User: The target is the molybdopterin synthase sulfur carrier subunit from Myxococcia.

Target sequence: MAKVLIPVVFQGPTRGESEAIVEGDTIVACFDLVEEKFPGLRELVIDPATGEIHKFVKVTLNGELLERDAGTLAQSVSATDEIEVIAAIAGG

Starting minibinder: SRMMNEIRALIRAAEENIAKVKSKKDKRLFKKTLATYKLGLRIHPDDEEAQRLIRLILIWFVRLVKKVVEKEANQ

Structure prediction before any mutation:
Amino acid sequence: MAKVLIPVVFQGPTRGESEAIVEGDTIVACFDLVEEKFPGLRELVIDPATGEIHKFVKVTLNGELLERDAGTLAQSVSATDEIEVIAAIAGG
Amino acid sequence: SRMMNEIRALIRAAEENIAKVKSKKDKRLFKKTLATYKLGLRIHPDDEEAQRLIRLILIWFVRLVKKVVEKEANQ
């Protein structure tokens, strides 16, 4: 199962939880499963109007920064992968 | 703008509820977190995407702080 790390500034929907363990095959599938556990979290990461990662949000896969576009969200995820969400609203 | 008025109201609500938090550790964390949201708005002036994202974050943040205050009141 992949691990999704959630920054403090997005922990409103998780009620303080800093991670979710999910069984998703792609980046977007992982965030859909995270949404099932923590309603409201997906919309903080992925803009529902565009299907892209918000420009002030960064997502890494095993430490590698992902591009924002919707095609990147289809990237494959393995059971040992670690996805990190970074809120870059104050720092760029 | 109407969105910025809503954001200002959410910030006021957050500040009011943070003032009610008894835990010094939680109050400090909430103040720091709110300051981060305010900074994001200041360094990205008139950026609609920043405003939309921060509005969503603030809605959930206010709910979180209110639940902490309620939990403390019931302890």

Reply: All structures and binding effects described here are computed predictions, not laboratory measurements.

User: What does Leu56→Asn, in the binder's third helix, do as a first step?

Reply: Predicted affinity holds steady, and the starting design remains the incumbent. Leucine rests against target Glu43 and Leu44, whereas asparagine only grazes them, so this packing seems to contribute little.

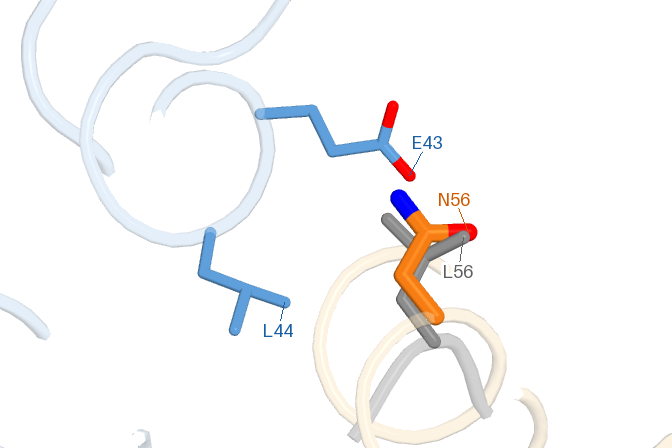
Leu56→Asn beside target Glu43 and Leu44, with the old side chain gray, the new one orange and target residues blue. Here and below, any dashes link polar atoms that lie close in one sampled model; a bond that most other predictions lack is treated as absent in the text.

User: And Leu29→Ile, in the second helix?

Reply: It ranks about level and is not kept. Leucine merely brushes target Val8, and isoleucine makes no consistent contact, so there is apparently little to lose.

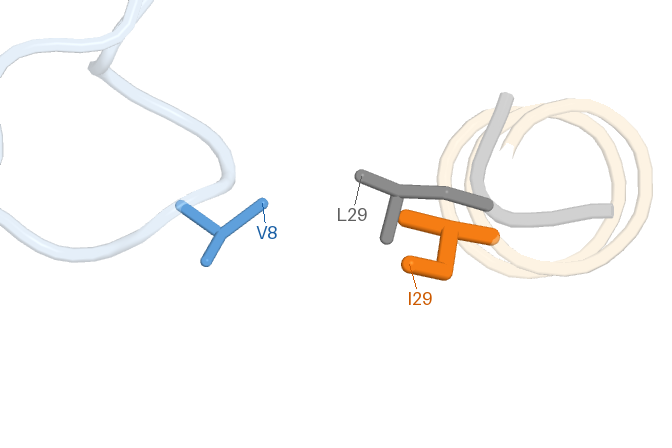
Leu29→Ile near target Val8.

User: What about Leu53→Ile with Leu56→His, both in the third helix?

Reply: The pair ranks lower and is dropped. Binder Leu53 originally lies against target Leu44 and His54, and Leu56 against target Glu43 and Leu44. The variant cannot be placed reliably. Reshaping one leucine and making the other polar may spoil this hydrophobic patch.

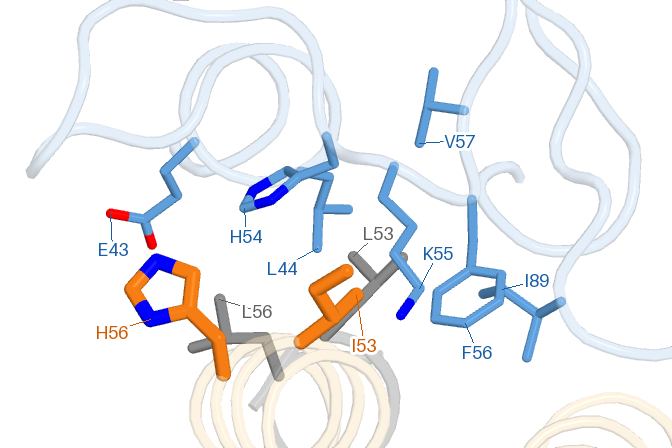
Leu53→Ile and Leu56→His around target Glu43, Leu44 and His54.

User: How does Ala50→Leu with Leu53→Gly fare in that helix?

Reply: Predicted affinity falls, so the incumbent stays. Binder Ala50 normally meets target Phe56, but the variant has no dependable binding geometry. Glycine removes the side chain covering target Leu44 and may loosen the helix, though this step cannot separate the mutations.

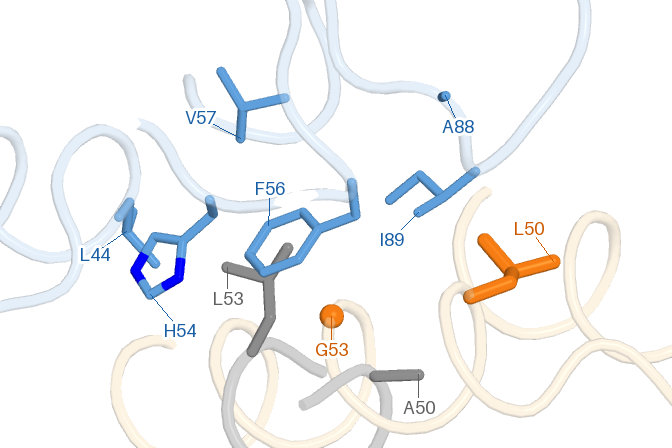
Ala50→Leu and Leu53→Gly near target Leu44, His54 and Phe56.

User: Suppose Thr33→Val in the second helix accompanies Glu49→Leu in the third?

Reply: That is expected to hurt and is set aside. Threonine only skims target Val8 and Val9, while glutamate hydrogen-bonds to the backbone of target Lys55. A leucine side chain cannot make that bond, a possible cause, although the variant's placement is uncertain.

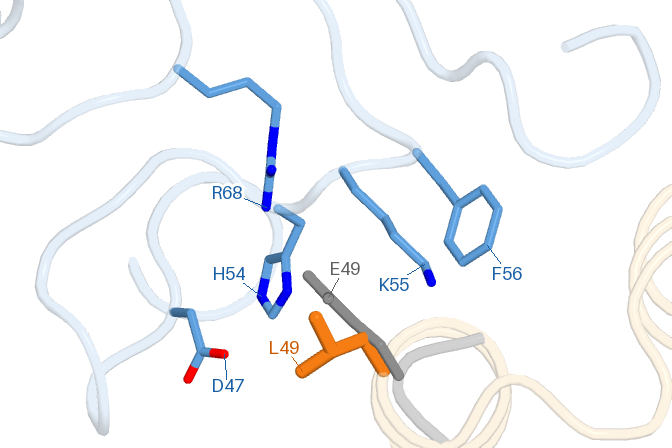
Glu49→Leu, overlaid on the earlier design's pose, near target Asp47 and Lys55.

User: What happens with Glu49→Pro and Leu56→Tyr?

Reply: This variant is predicted to bind more weakly and is discarded. No trustworthy arrangement emerges. Proline lacks the carboxylate for bonding to target Lys55, and tyrosine adds bulk where leucine meets target Glu43 and Leu44, so either could contribute.

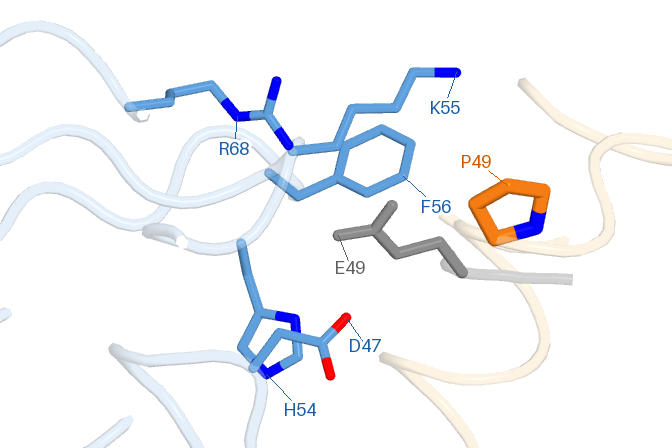
Glu49→Pro near target Asp47, Lys55 and Phe56.

User: And the third-helix charge reversals Glu49→Lys and Lys67→Glu?

Reply: Together they rank lower, leaving the incumbent in place. Binder Glu49 sits near target Asp47, and binder Lys67 near target Arg15, both like-charge pairings. Reversal looks attractive on paper, but the variant finds no convincing position. Losing glutamate's bond to target Lys55 may outweigh any relief.

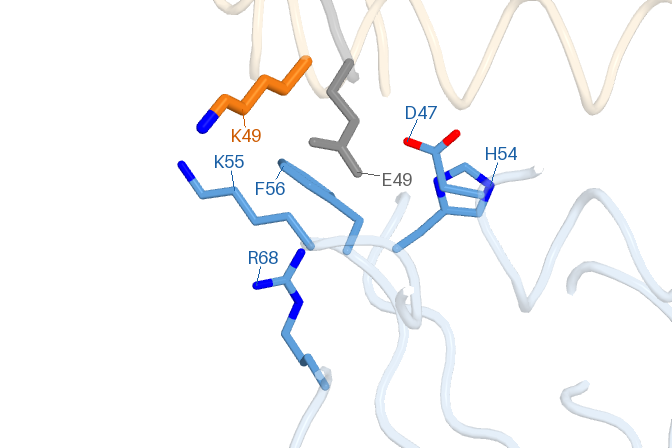
Glu49→Lys near target Asp47, Lys55 and Arg68.

User: What do Trp60→Tyr and Leu64→Trp do in the third helix?

Reply: Predicted affinity rises sharply, and this becomes the incumbent. Tyr60 keeps the old tryptophan's contacts with target Gly12, Pro13 and Gly40, trades Pro39 for Leu44, and hydrogen-bonds to Glu43. Where leucine touches target Gly12 and Arg15, Trp64 also covers Gln11 and Gly16 and hydrogen-bonds to the Arg15 backbone. Glycines leave backbone exposed, which plausibly suits flat rings bearing hydrogen-bond donors. The gain belongs to the pair.

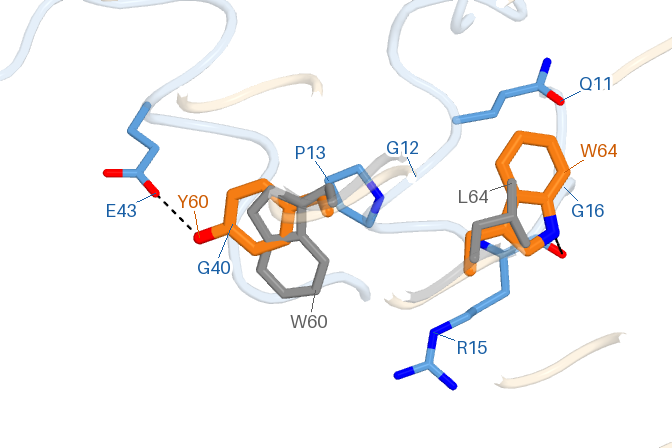
Trp60→Tyr and Leu64→Trp against target Gly12, Arg15, Gly16 and Glu43.

User: How about Gly40→Tyr in the binder's second helix?

Reply: It ranks below the new incumbent and is dropped. Glycine scarcely reaches target Ile89 and Ala90. Tyrosine presses against target Phe56 and Ile89, and binder Glu49 gains a salt bridge to target Lys55. However, binder Leu39 and Ile43 lose target Ala90, and binder Tyr60 loses target Leu44. The ring may wedge existing contacts apart.

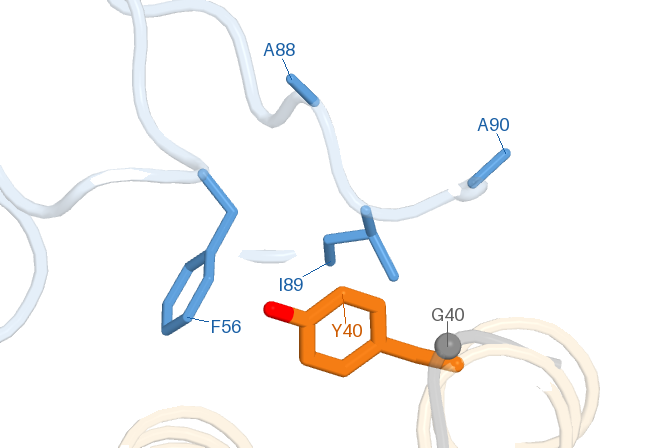
Gly40→Tyr beside target Phe56, Ile89 and Ala90.

User: What comes of Glu49→Leu with Tyr60→Arg?

Reply: Weaker binding is predicted, so neither is kept. Leucine forfeits glutamate's bond to target Lys55 and its salt bridge, in this incumbent, to target Arg68. Arginine retains target Gly12 and Pro13 but loses Gly40, Leu44 and the Glu43 hydrogen bond. New contacts from binder His44 and Ile54 to target Ile89 apparently cannot compensate.

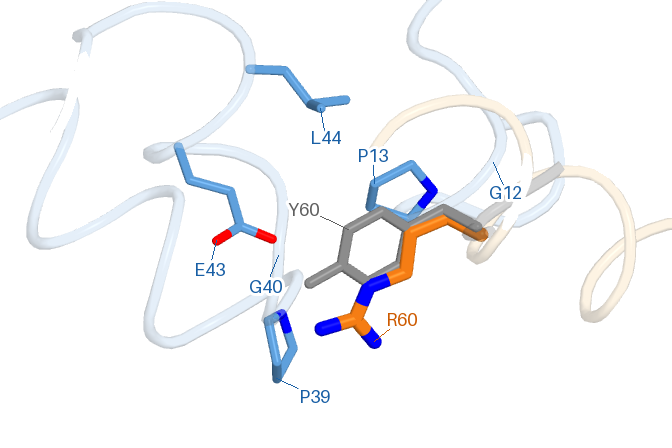
Tyr60→Arg near target Gly12, Pro13, Glu43 and Leu44.

User: And His44→Phe, in the loop between those helices?

Reply: The ranking is essentially unchanged, and histidine stays. Phenylalanine still meets target Phe56 but gives up the hydrogen bond to the backbone of target Ile89, suggesting that bond is dispensable.

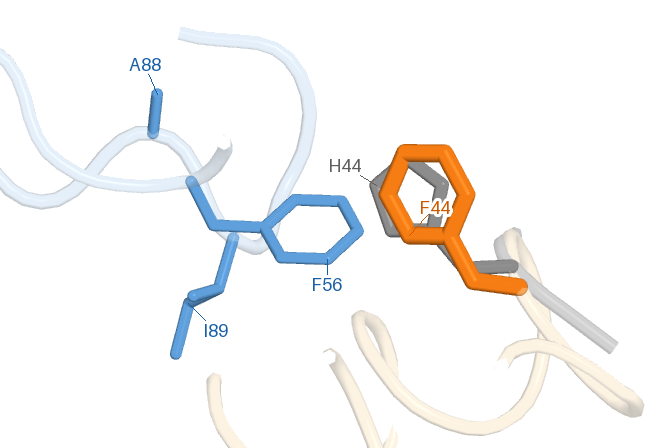
His44→Phe beside target Phe56 and Ile89.

User: What about His44→Met?

Reply: This step is neutral too, so the incumbent stands. Methionine touches target Phe56 and replaces the Ile89 hydrogen bond with packing. The position does not seem to need a ring.

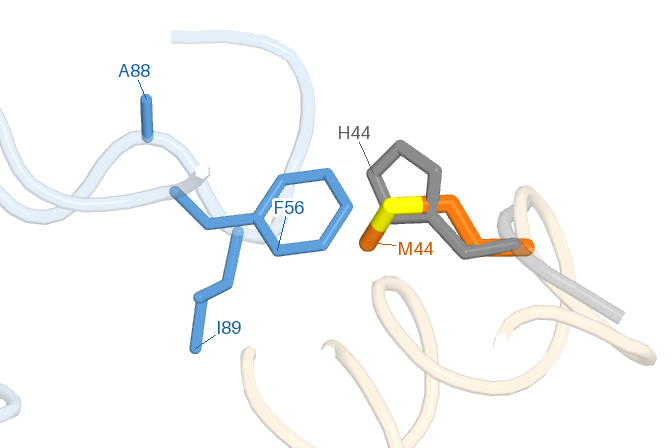
His44→Met beside target Phe56 and Ile89.

User: How does Trp64→Asp compare?

Reply: Predicted affinity falls steeply, and tryptophan is retained. The variant has no reliable docked position. Aspartate can neither span the target surface from Gln11 to Gly16 nor donate a hydrogen bond to the Arg15 backbone, which probably explains the loss.

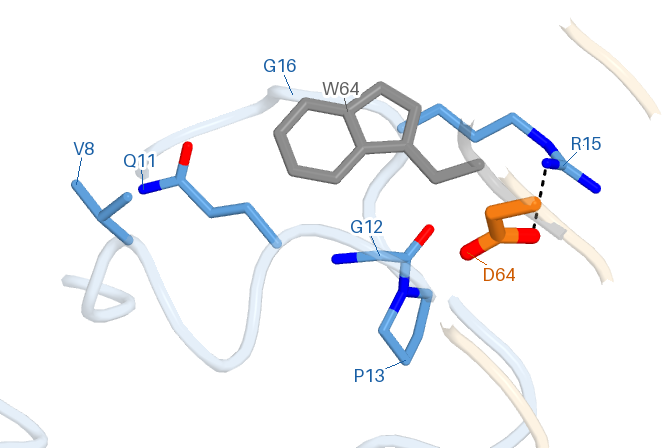
Trp64→Asp near target Gln11, Gly12, Arg15 and Gly16.

User: And His44→Phe together with Trp64→His?

Reply: They rank far lower and are rejected. Phenylalanine keeps target Phe56. His64 reaches target Gly12 and Arg15 but loses Gln11, Gly16 and the backbone bond, while binder Tyr60 loses target Leu44. Since His44→Phe alone is neutral, the smaller ring at 64 is the likely cause.

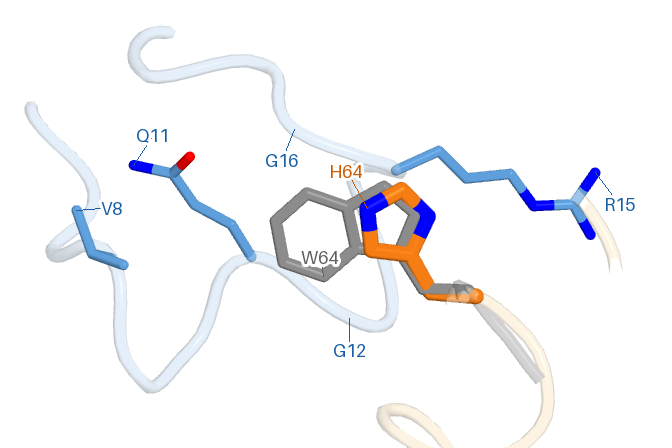
Trp64→His near target Gln11, Gly12, Arg15 and Gly16.

User: What does Ile57→Leu do in the third helix?

Reply: It is predicted to bind more tightly and becomes the incumbent. Leucine keeps isoleucine's contacts with target Phe10 and Leu44 and adds Val9. Moving the branch farther from the backbone seems to fit this hydrophobic patch better.

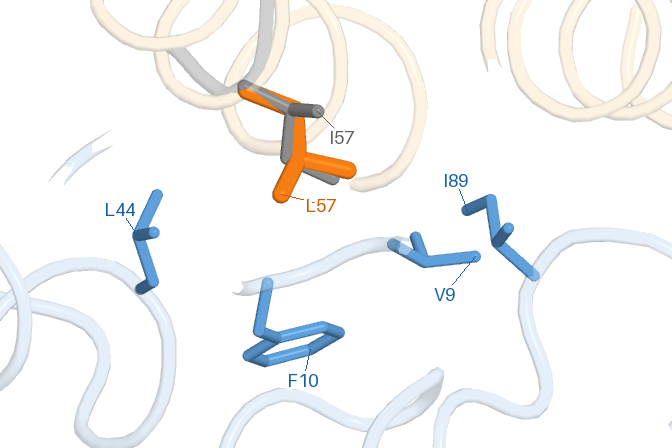
Ile57→Leu against target Val9, Phe10 and Leu44.

User: What about Glu49→Asp with Leu56→Ala?

Reply: Predicted affinity hardly moves, and neither is adopted. Aspartate stays against target Lys55 and near target Asp47, without the backbone bond. Alanine gives up target Glu43 and just brushes Leu44, while binder His44 gains packing against target Ile89. This suggests that negative charge at binder position 49 matters more than the hydrogen bond.

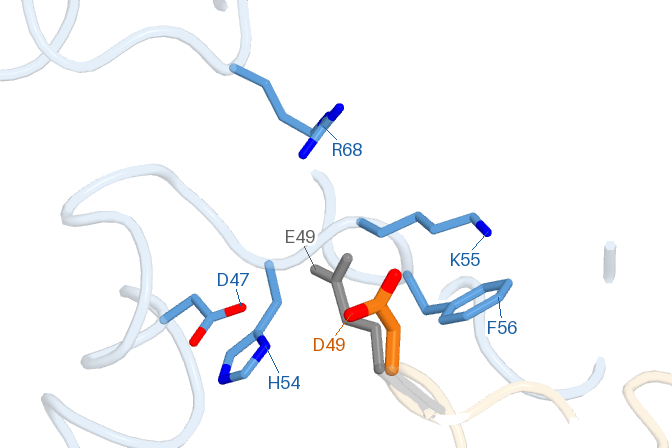
Glu49→Asp near target Asp47, Lys55 and Arg68.

User: How do Tyr37→Phe in the second helix and Ile54→Tyr in the third fare?

Reply: The combination is expected to hurt and is dropped. Phenylalanine still touches target Val9 but lacks the hydroxyl that bonds to its backbone. Tyr54, like isoleucine, meets target Ile89. Binder Leu53 gains target Phe56 and Val57, while binder Leu39 loses target Ala90. Either the missing bond or the added bulk could be responsible.

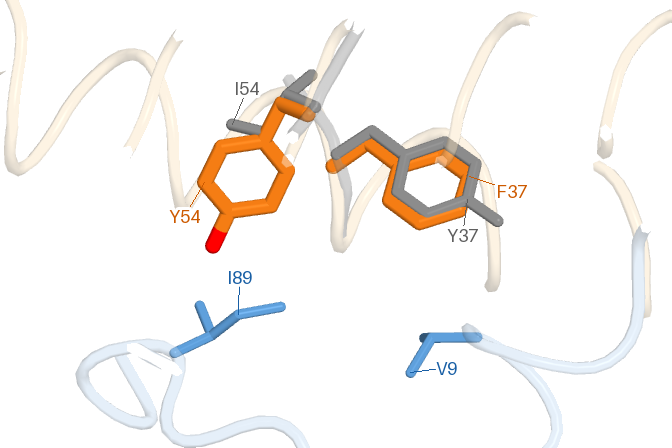
Tyr37→Phe and Ile54→Tyr beside target Val9 and Ile89.

User: And Arg63→Gly, in the third helix?

Reply: It ranks alongside the incumbent, which stays. Arginine has no lasting target contact, and glycine only grazes target Arg15. Binder Leu53 picks up target Ile89 without evident benefit.

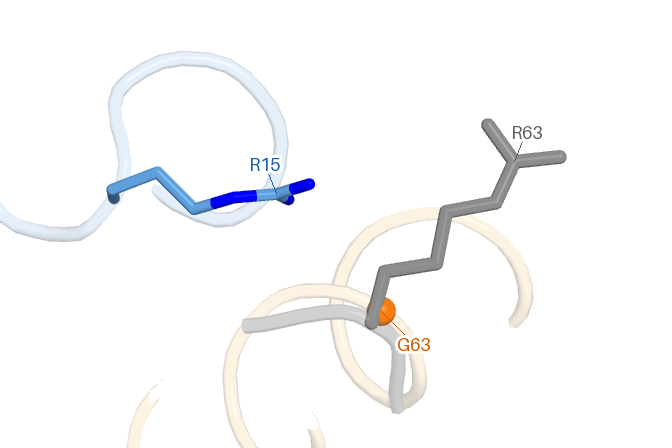
Arg63→Gly near target Arg15.

User: What happens with Ala50→Leu and Arg52→His in the same helix?

Reply: Expected binding is about the same, so neither is carried forward. Leucine keeps target Phe56 and adds Ile89. Binder Thr36 and Tyr37 also reach target Ile89, and binder Leu53 gains target Phe56. In exchange, histidine loses arginine's salt bridge to target Asp47, and binder His44 and Glu49 lose their bonds to the target backbone, though Glu49 also escapes the like charge of target Asp47. Gains and losses may cancel.

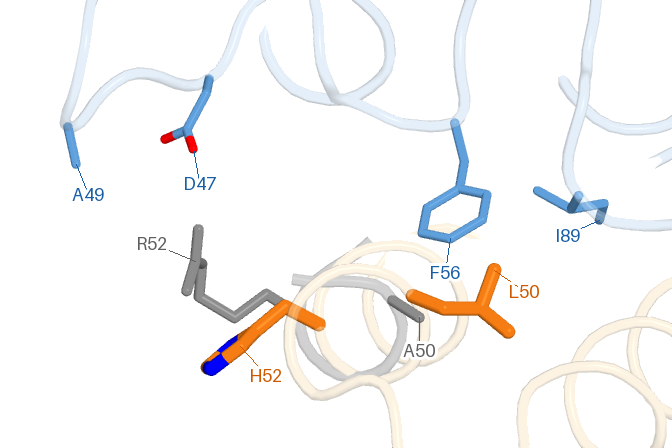
Ala50→Leu and Arg52→His near target Asp47, Phe56 and Ile89.

User: Which design ranks highest overall?

Reply: The one carrying Ile57→Leu, Trp60→Tyr and Leu64→Trp, which is predicted to bind far more tightly than the start.

Its sequence: SRMMNEIRALIRAAEENIAKVKSKKDKRLFKKTLATYKLGLRIHPDDEEAQRLIRLLLIYFVRWVKKVVEKEANQ

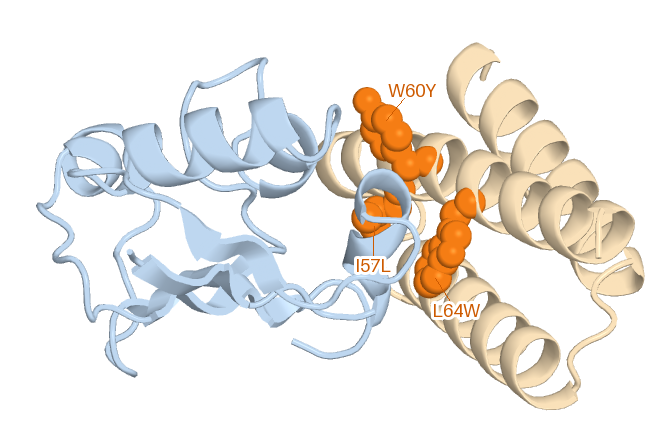
The final complex, with the target pale blue, the binder pale orange and the side chains that differ from the start as orange spheres.

User: What does this target want from a binder?

Reply: The predictions favor hydrogen-bonding aromatics over its glycine-rich surface. The clearest case is binder Trp64, which spans target Gln11, Gly12, Arg15 and Gly16, accompanied by binder Tyr60 bonding to target Glu43. Beside them, leucine is preferred over isoleucine at binder position 57, against target Val9, Phe10 and Leu44.

More tentatively, because the evidence comes from paired mutations, they favor keeping binder Leu53 against target Leu44, binder Tyr37 bonded to the backbone of target Val9, and an acidic residue at 49 near target Lys55. Binder position 44 accepts histidine, phenylalanine or methionine against target Phe56, and positions 29, 50, 52, 56 and 63 each tolerate some change.

They disfavor smaller side chains such as aspartate or histidine at 64, and tyrosine's bulk at binder Gly40, where new contacts come at the expense of existing ones.